A phenylalanine just ahead of a β-strand marked the site on this target, a thioredoxin family protein from Gracilibacillus. The binder was a nanobody, and both chains are numbered sequentially, without an antibody numbering scheme.

Target: MEDQRIDVYISDNNTECERLVDFLQEADISFTLKNTTENKQHLTDLQKNNIYLTPAIIIDDHYQVIGFQPDKIRRFLRK

Starting nanobody: QVQLVESGGGLVQAGGSLRLSCAASESISSLYAVGWFRQAPGPEREFVATIAISSGSTYYRNSVKGRFTISRDNAKNTVYLQMNNMKPEDTAVYYCAAIRKDISLKPSAYDYWGQGTQVTVSS

The two are predicted to dock like this:
């Protein structure tokens, strides 16, 4: 209904990725994790969106925020 | 269809430890991730921890990080949640859940659920 698709792309051993996941959890936002270290297809998918850095978040298959940018993320969240 | 059965719940004093088990009716190597959710009085199941079965990668709710450890034993088709330094706010019904496709912190993404096991932490 108002359930946003929130895909969070991360890599291992990355403090900024941990900060993004922490932020989303503290904001009570549910999401799907796409670990690019664990599954190279996630890295390929990210690069198809012209994103070459983690963390990155793609909201509703459209809005993209590269890096940990909480103010930008809040702008695209419906909750 | 995978059936999940939780065990190991009970009463524990604050600061104590419990280990929960989630036994699967078939090989867990057919699952992408198995995780634990909990529900205190209130409407929503809350993410606790999840493990990717193939890679062993783990993800935790911030409030349990450092206190809880999720692990798997593929030979026994079982996922464990070791809960240490337990606090009254950990009191809940704990559910095991499984998903075949991705890792998610969303309860709605999980296809298979156990019946739940009560964990009560007294002060």
């Amino acid at each position: 209904m108002e359930d946003q698709r929130i895909d969070v792309y991360i890599s291992d051993n990355n403090t900024e990725c941990e900060r993004l996941v922490d932020f989303l959890q503290e904001a009570d936002i549910s999401f799907t994790l796409k670990n690019t270290t664990e599954n190279k297809q996630h890295l390929t998918d990210l690069q198809k969106n012209n994103i070459y850095l983690t963390p990155a978040i793609i909201i509703d298959d459209h809005y993209q925020v590269i890096g940990f940018q909480p103010d930008k993320i809040r702008r695209f969240l419906r909750k | 269809q995978v059936q999940l059965v939780e065990s190991g719940g009970g009463l524990v004093q604050a600061g104590g430890s419990l280990r929960l088990s989630c036994a699967a009716s078939e090989s867990i190597s057919s699952l992408y991730a198995v995780g634990w959710f909990r529900q205190a009085p209130g409407p929503e199941r809350e993410f606790v921890a999840t493990i990717a079965i193939s890679s062993g990668s783990t993800y935790y709710r911030n409030s349990v990080k450092g206190r809880f450890t999720i692990s798997r034993d593929n030979a026994k088709n079982t996922v464990y949640l070791q809960m240490n330094n337990m606090k009254p706010e950990d009191t809940a019904v704990y559910y095991c859940a499984a998903i075949r496709k991705d890792i998610s912190l969303k309860p709605s993404a999980y296809d298979y659920w156990g019946q739940g096991t009560q964990v009560t932490v007294s002060s």

That phenylalanine was the target's Phe31. The starting binder's CDR3 loop paired backbone to backbone with it and with the target's Leu33, while CDR2 reached the target's Asn35 and Glu38. All structures and binding outcomes here were computed, and none was measured.

## Trial 1: positions 103 and 106

Ile103 to Trp with Lys106 to Trp was predicted to be unfavorable for binding. Ile103 had packed against the target's Leu33, and Lys106 had formed a salt bridge with its Asp3. The variant could not be placed confidently, so the cost of added bulk or lost charge remained conjecture.

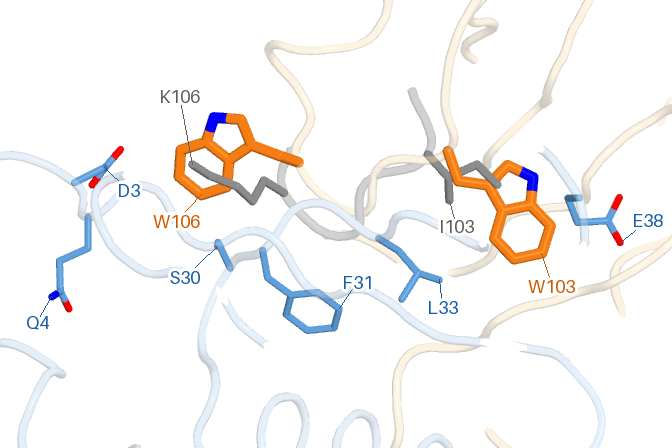
Ile103 to Trp and Lys106 to Trp near the target's Asp3, Phe31 and Leu33, with old side chains gray, new ones orange and target residues blue. Dashes in these pictures mark polar contacts in a single prediction; the text follows the consensus of the predictions, so the two can differ.

## Trial 2: positions 32 and 102

The variant with Tyr32 to Asn and Asp102 to Pro seemed, in the model, to bind less strongly than the running best. The binder's Tyr32 had only grazed the target, while Asp102 had rested on the target's Thr32. Proline may have strained CDR3, but no reliable pose emerged.

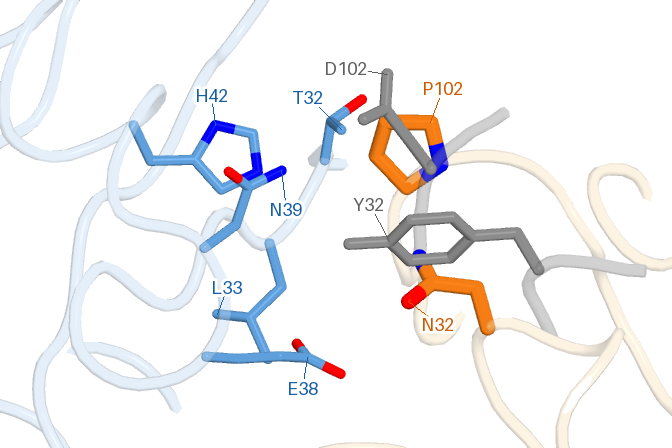
Tyr32 to Asn and Asp102 to Pro near the target's Thr32, Asn39 and His42.

## Trial 3: positions 55 and 104

With Ser55 to Ala and Ser104 to Tyr, the binder was expected to bind less avidly. The serines had hydrogen-bonded to the target's Glu38 and Phe31 backbone, respectively. Both small hydroxyl-bearing side chains were gone, and the binding geometry became uncertain.

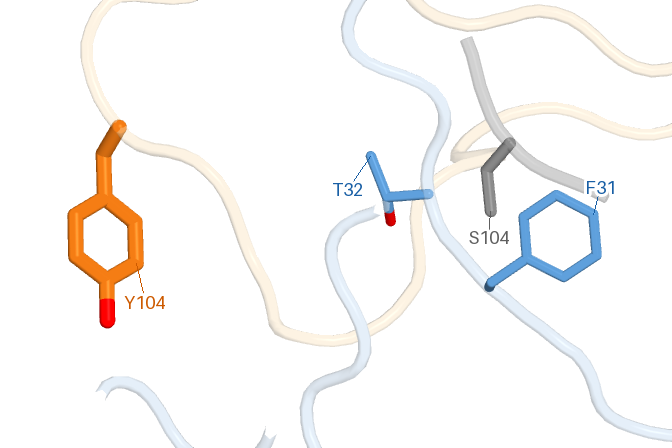
Ser104 to Tyr, overlaid on the earlier pose, beside the target's Phe31 and Thr32.

## Trial 4: positions 103 and 104

The variant with Ile103 to Met and Ser104 to Val, modelled with the target, was seemingly a weaker binder. Methionine kept position 103 hydrophobic, but valine could not supply serine's hydrogen bond to the target's Phe31. No dependable pose was found.

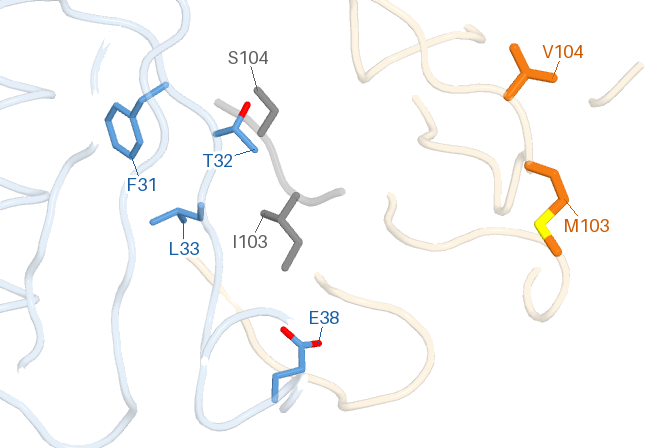
Ile103 to Met and Ser104 to Val, overlaid on the earlier pose, near the target's Phe31 and Leu33.

## Trial 5: positions 101 and 104

Lys101 to Arg with Ser104 to Gly was predicted to be detrimental. Lys101 had made no lasting target contact, so suspicion fell on glycine, which removed the hydroxyl and probably loosened the loop. The complex was too uncertain to confirm this.

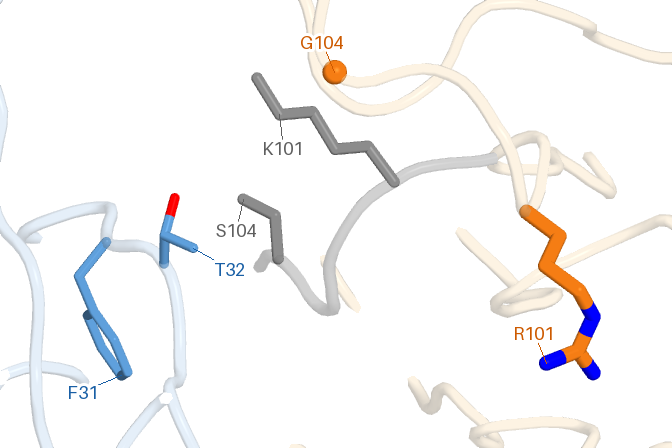
Lys101 to Arg and Ser104 to Gly, overlaid on the earlier pose, with the target's Phe31 and Thr32.

## Trial 6: positions 59 and 104

The computed consequence of Tyr59 to Asn with Ser104 to Asp was weakened binding. Tyr59 had packed on the target's Leu33 and hydrogen-bonded to its Asn35, a reach asparagine lacks. Aspartate, unlike serine, cannot normally donate a hydrogen bond to a backbone carbonyl. The variant had no convincing placement.

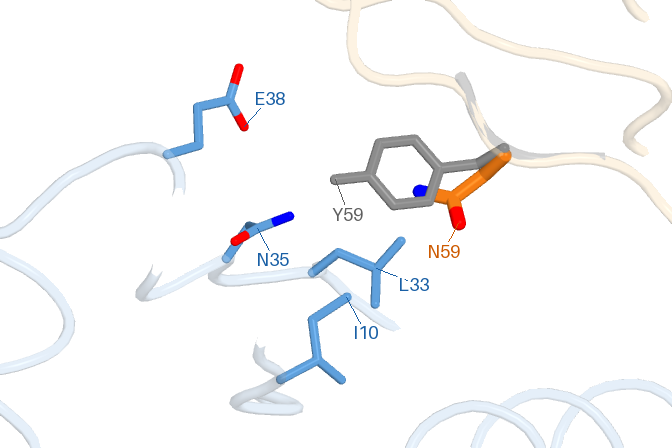
Tyr59 to Asn, overlaid on the earlier pose, near the target's Leu33 and Asn35.

## Trial 7: positions 99 and 103

Ile99 to Ser with Ile103 to Leu was predicted to be favorable for binding. Position 99 made no steady target contact in either form, and Leu103 kept isoleucine's backbone bond and packing with the target's Leu33. These contacts did not explain the gain. Both substitutions entered the running best.

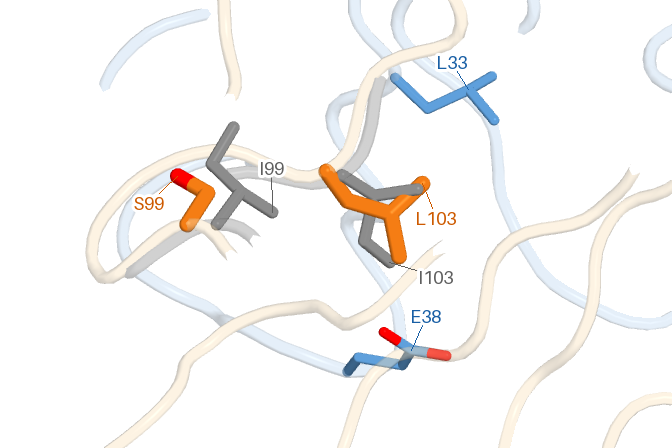
Ile99 to Ser and Ile103 to Leu, with the target's Leu33 and Glu38.

## Trial 8: positions 59 and 104

The variant with Tyr59 to Lys and Ser104 to Ala appeared, by prediction, to bind far less strongly. In the running best, Tyr59 also packed on the target's Ile10, and Ser104 also hydrogen-bonded to its Thr32. Putting charge by a hydrophobic patch and deleting the hydroxyl could each have hurt, though no trustworthy pose resulted.

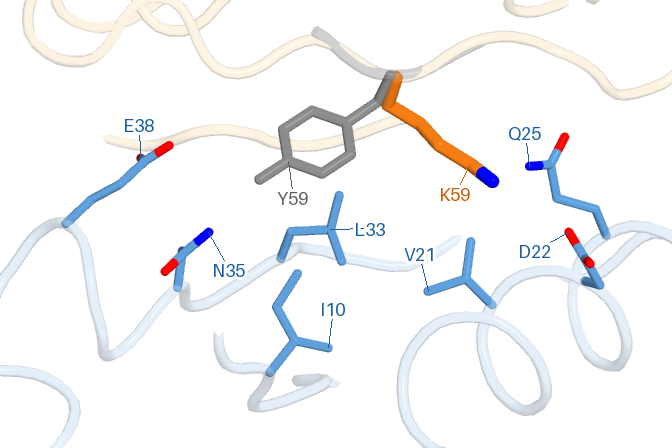
Tyr59 to Lys, overlaid on the earlier pose, near the target's Ile10, Leu33 and Asn35.

## Trial 9: positions 103 and 106

With Leu103 to Thr and Lys106 to Arg, the binder was expected to bind less avidly. Arginine reproduced lysine's contacts with the target's Gln4 backbone, Ser30 and Phe31. Threonine kept the backbone bond to the target's Leu33 but stopped packing on it. Elsewhere, Tyr59 lost its bond to the target's Asn35, which a new salt bridge from Asp102 to the target's Lys34 apparently did not offset.

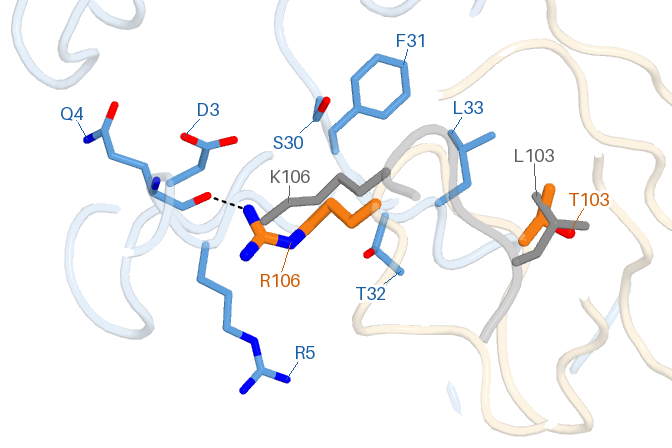
Leu103 to Thr and Lys106 to Arg near the target's Gln4, Phe31 and Leu33.

## Trial 10: positions 57 and 104

The modelled variant with Ser57 to Ala and Ser104 to Thr was seemingly a much weaker binder. Alanine could not keep Ser57's hydrogen bond to the target's Glu38. Threonine retained a hydroxyl at 104, but its methyl may have crowded the target's Thr32. Without a reliable pose, either substitution could have been responsible.

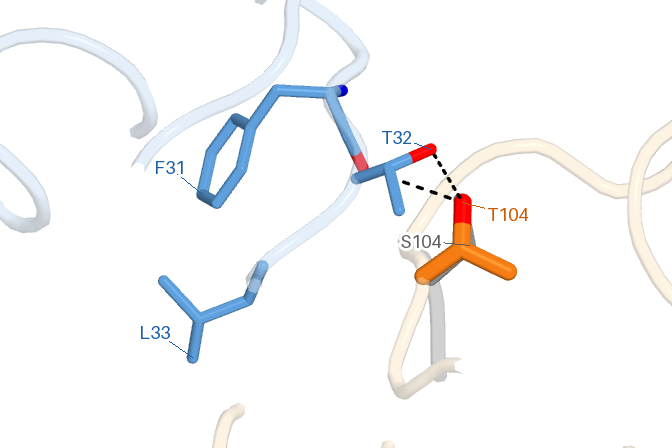
Ser104 to Thr beside the target's Phe31, Thr32 and Leu33.

## Trial 11: positions 103 and 106

Leu103 to Tyr with Lys106 to Tyr was predicted to be strongly detrimental. The old side chains had lain against the target's Leu33, Ser30 and Phe31. As in trial 1, aromatic rings at both positions left the placement unresolved, perhaps because they were hard to accommodate together.

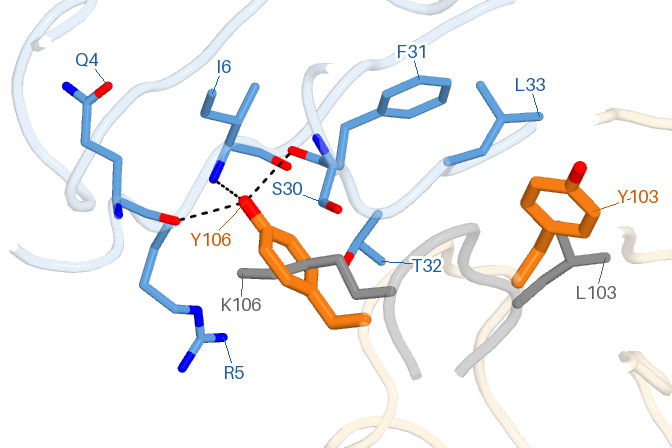
Leu103 to Tyr and Lys106 to Tyr near the target's Ser30, Phe31 and Leu33.

## Trial 12: positions 55 and 103

The computed consequence of Ser55 to Phe with Leu103 to Pro was strengthened binding. Phenylalanine gave up serine's hydrogen bond to the target's Glu38 but packed across Glu38 and Asn39. Proline lost the packing on the target's Leu33 yet kept the backbone bond, presumably through its carbonyl. Asp102 gained a salt bridge to the target's Lys34 and a hydrogen bond to its His42. This variant became the running best.

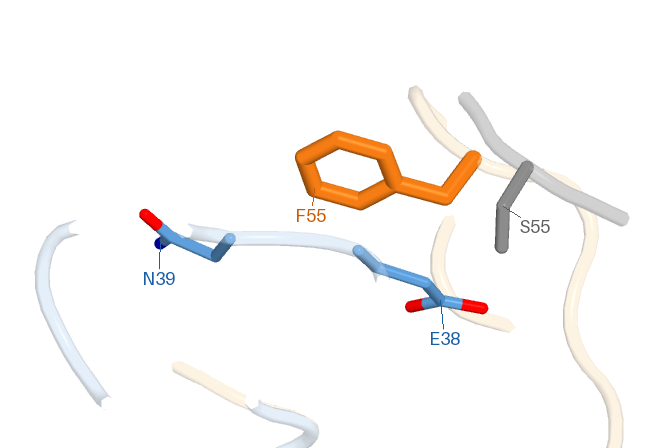
Ser55 to Phe beside the target's Glu38 and Asn39.

## Trial 13: positions 59 and 103

Tyr59 to Leu with Pro103 to Trp was predicted to be very unfavorable. Tryptophan kept the backbone bond and packed on the target's Leu33, so a large ring could fit there. Leu59 packed on the target's Phe31 and Leu33 but lost tyrosine's contacts with Ile10 and Asn35. The binder's Asn62 also lost its bonds to the target's Gln25, suggesting that this flank had loosened.

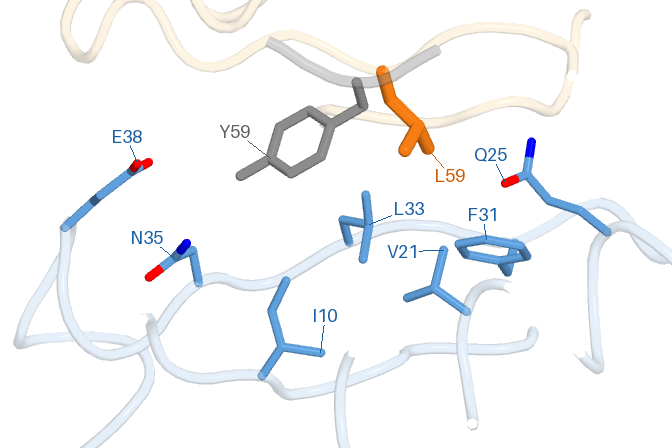
Tyr59 to Leu near the target's Ile10, Phe31, Leu33 and Asn35.

## Trial 14: positions 55 and 102

The variant with Phe55 to Asn and Asp102 to Phe seemed, in the model, to bind far less strongly. It removed both the ring lying on the target's Glu38 and Asn39 and the carboxylate engaging its Lys34 and His42. The resulting pose was too doubtful to interpret.

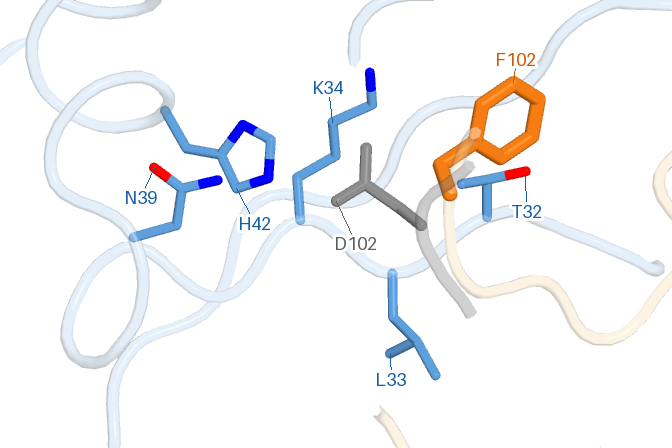
Asp102 to Phe, overlaid on the earlier pose, near the target's Lys34 and His42.

## Trial 15: positions 52 and 55

With Ala52 to Leu and Phe55 to Leu, the binder was expected to bind about as avidly as the running best. Leu52 packed on the target's Asn35 and Glu38, where alanine had hardly reached, and Leu55 lay against its Thr37 and Glu38. CDR2 gained hydrogen bonds, but CDR3 lost the Asp102 salt bridge and Ser104's bond to the target's Phe31. The changes apparently cancelled, and neither substitution was kept.

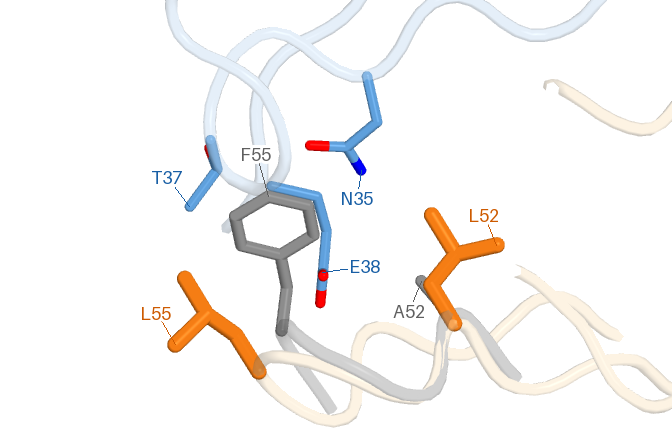
Ala52 to Leu and Phe55 to Leu near the target's Asn35, Thr37 and Glu38, with the old binder overlaid on the new pose.

## Trial 16: positions 103 and 105

The modelled variant with Pro103 to Leu and Leu105 to Thr was seemingly a stronger binder. Leu103 restored packing on the target's Leu33. Thr105 covered less surface than leucine but kept the backbone pairing with the target's Phe31 and added a side-chain hydrogen bond to that backbone. The binder's Tyr32 took over the target's His42 from Asp102, which also lost its salt bridge. Both substitutions were carried forward.

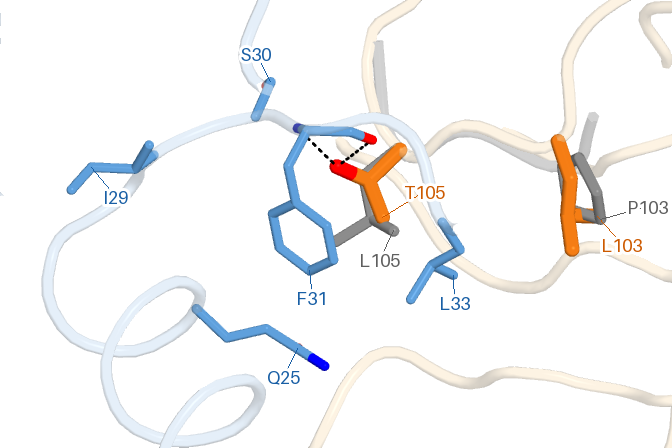
Pro103 to Leu and Leu105 to Thr near the target's Phe31 and Leu33.

## Trial 17: positions 102 and 105

Asp102 to Leu with Thr105 to Asn was predicted to be strongly detrimental. Asparagine kept threonine's contacts with the target's Phe31 and added a bond to its Ile29 backbone, whereas Leu102 only brushed the Thr32 that aspartate had packed against. Losing aspartate was a plausible cause, though the contacts hardly explained so large a drop.

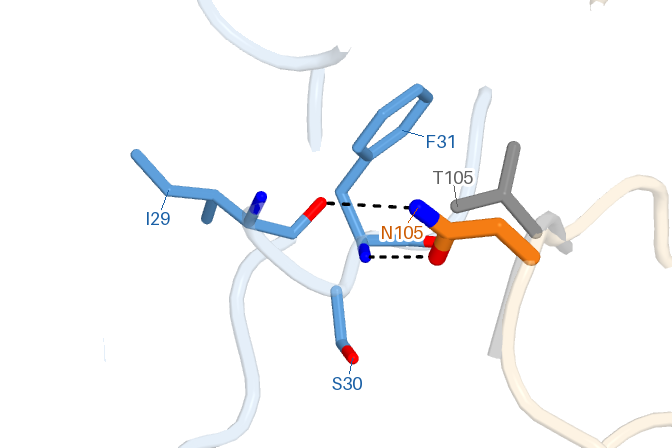
Thr105 to Asn beside the target's Ile29, Ser30 and Phe31.

## What the target wants

The best design came from trial 16 and carried Ser55 to Phe, Ile99 to Ser, Ile103 to Leu and Leu105 to Thr. It was predicted to bind far better than the start, with moderate confidence in its interface.

Final nanobody: QVQLVESGGGLVQAGGSLRLSCAASESISSLYAVGWFRQAPGPEREFVATIAISFGSTYYRNSVKGRFTISRDNAKNTVYLQMNNMKPEDTAVYYCAASRKDLSTKPSAYDYWGQGTQVTVSS

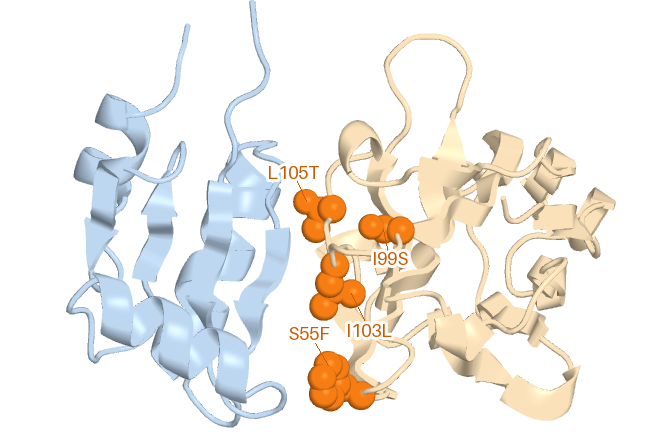
The final complex, with the target pale blue, the binder pale orange and side chains differing from the start as orange spheres.

Substitutions always came in pairs, so single-position preferences remain inferences. The predictions favor a CDR3 that pairs its backbone with the target's Phe31 and Leu33. Within it, they favor leucine at 103 for packing, serine at 104 and threonine at 105 for hydrogen bonds to the Phe31 backbone, aspartate at 102 and lysine at 106. In CDR2, they favor a hydrophobic side chain at 55 and serine at 57 against the target's Glu38, with Tyr59 spanning its Ile10, Leu33 and Asn35. They argue against aromatic rings at both 103 and 106, and against replacing Tyr59, Asp102 or Ser104, since every variant that did so was predicted to bind less well.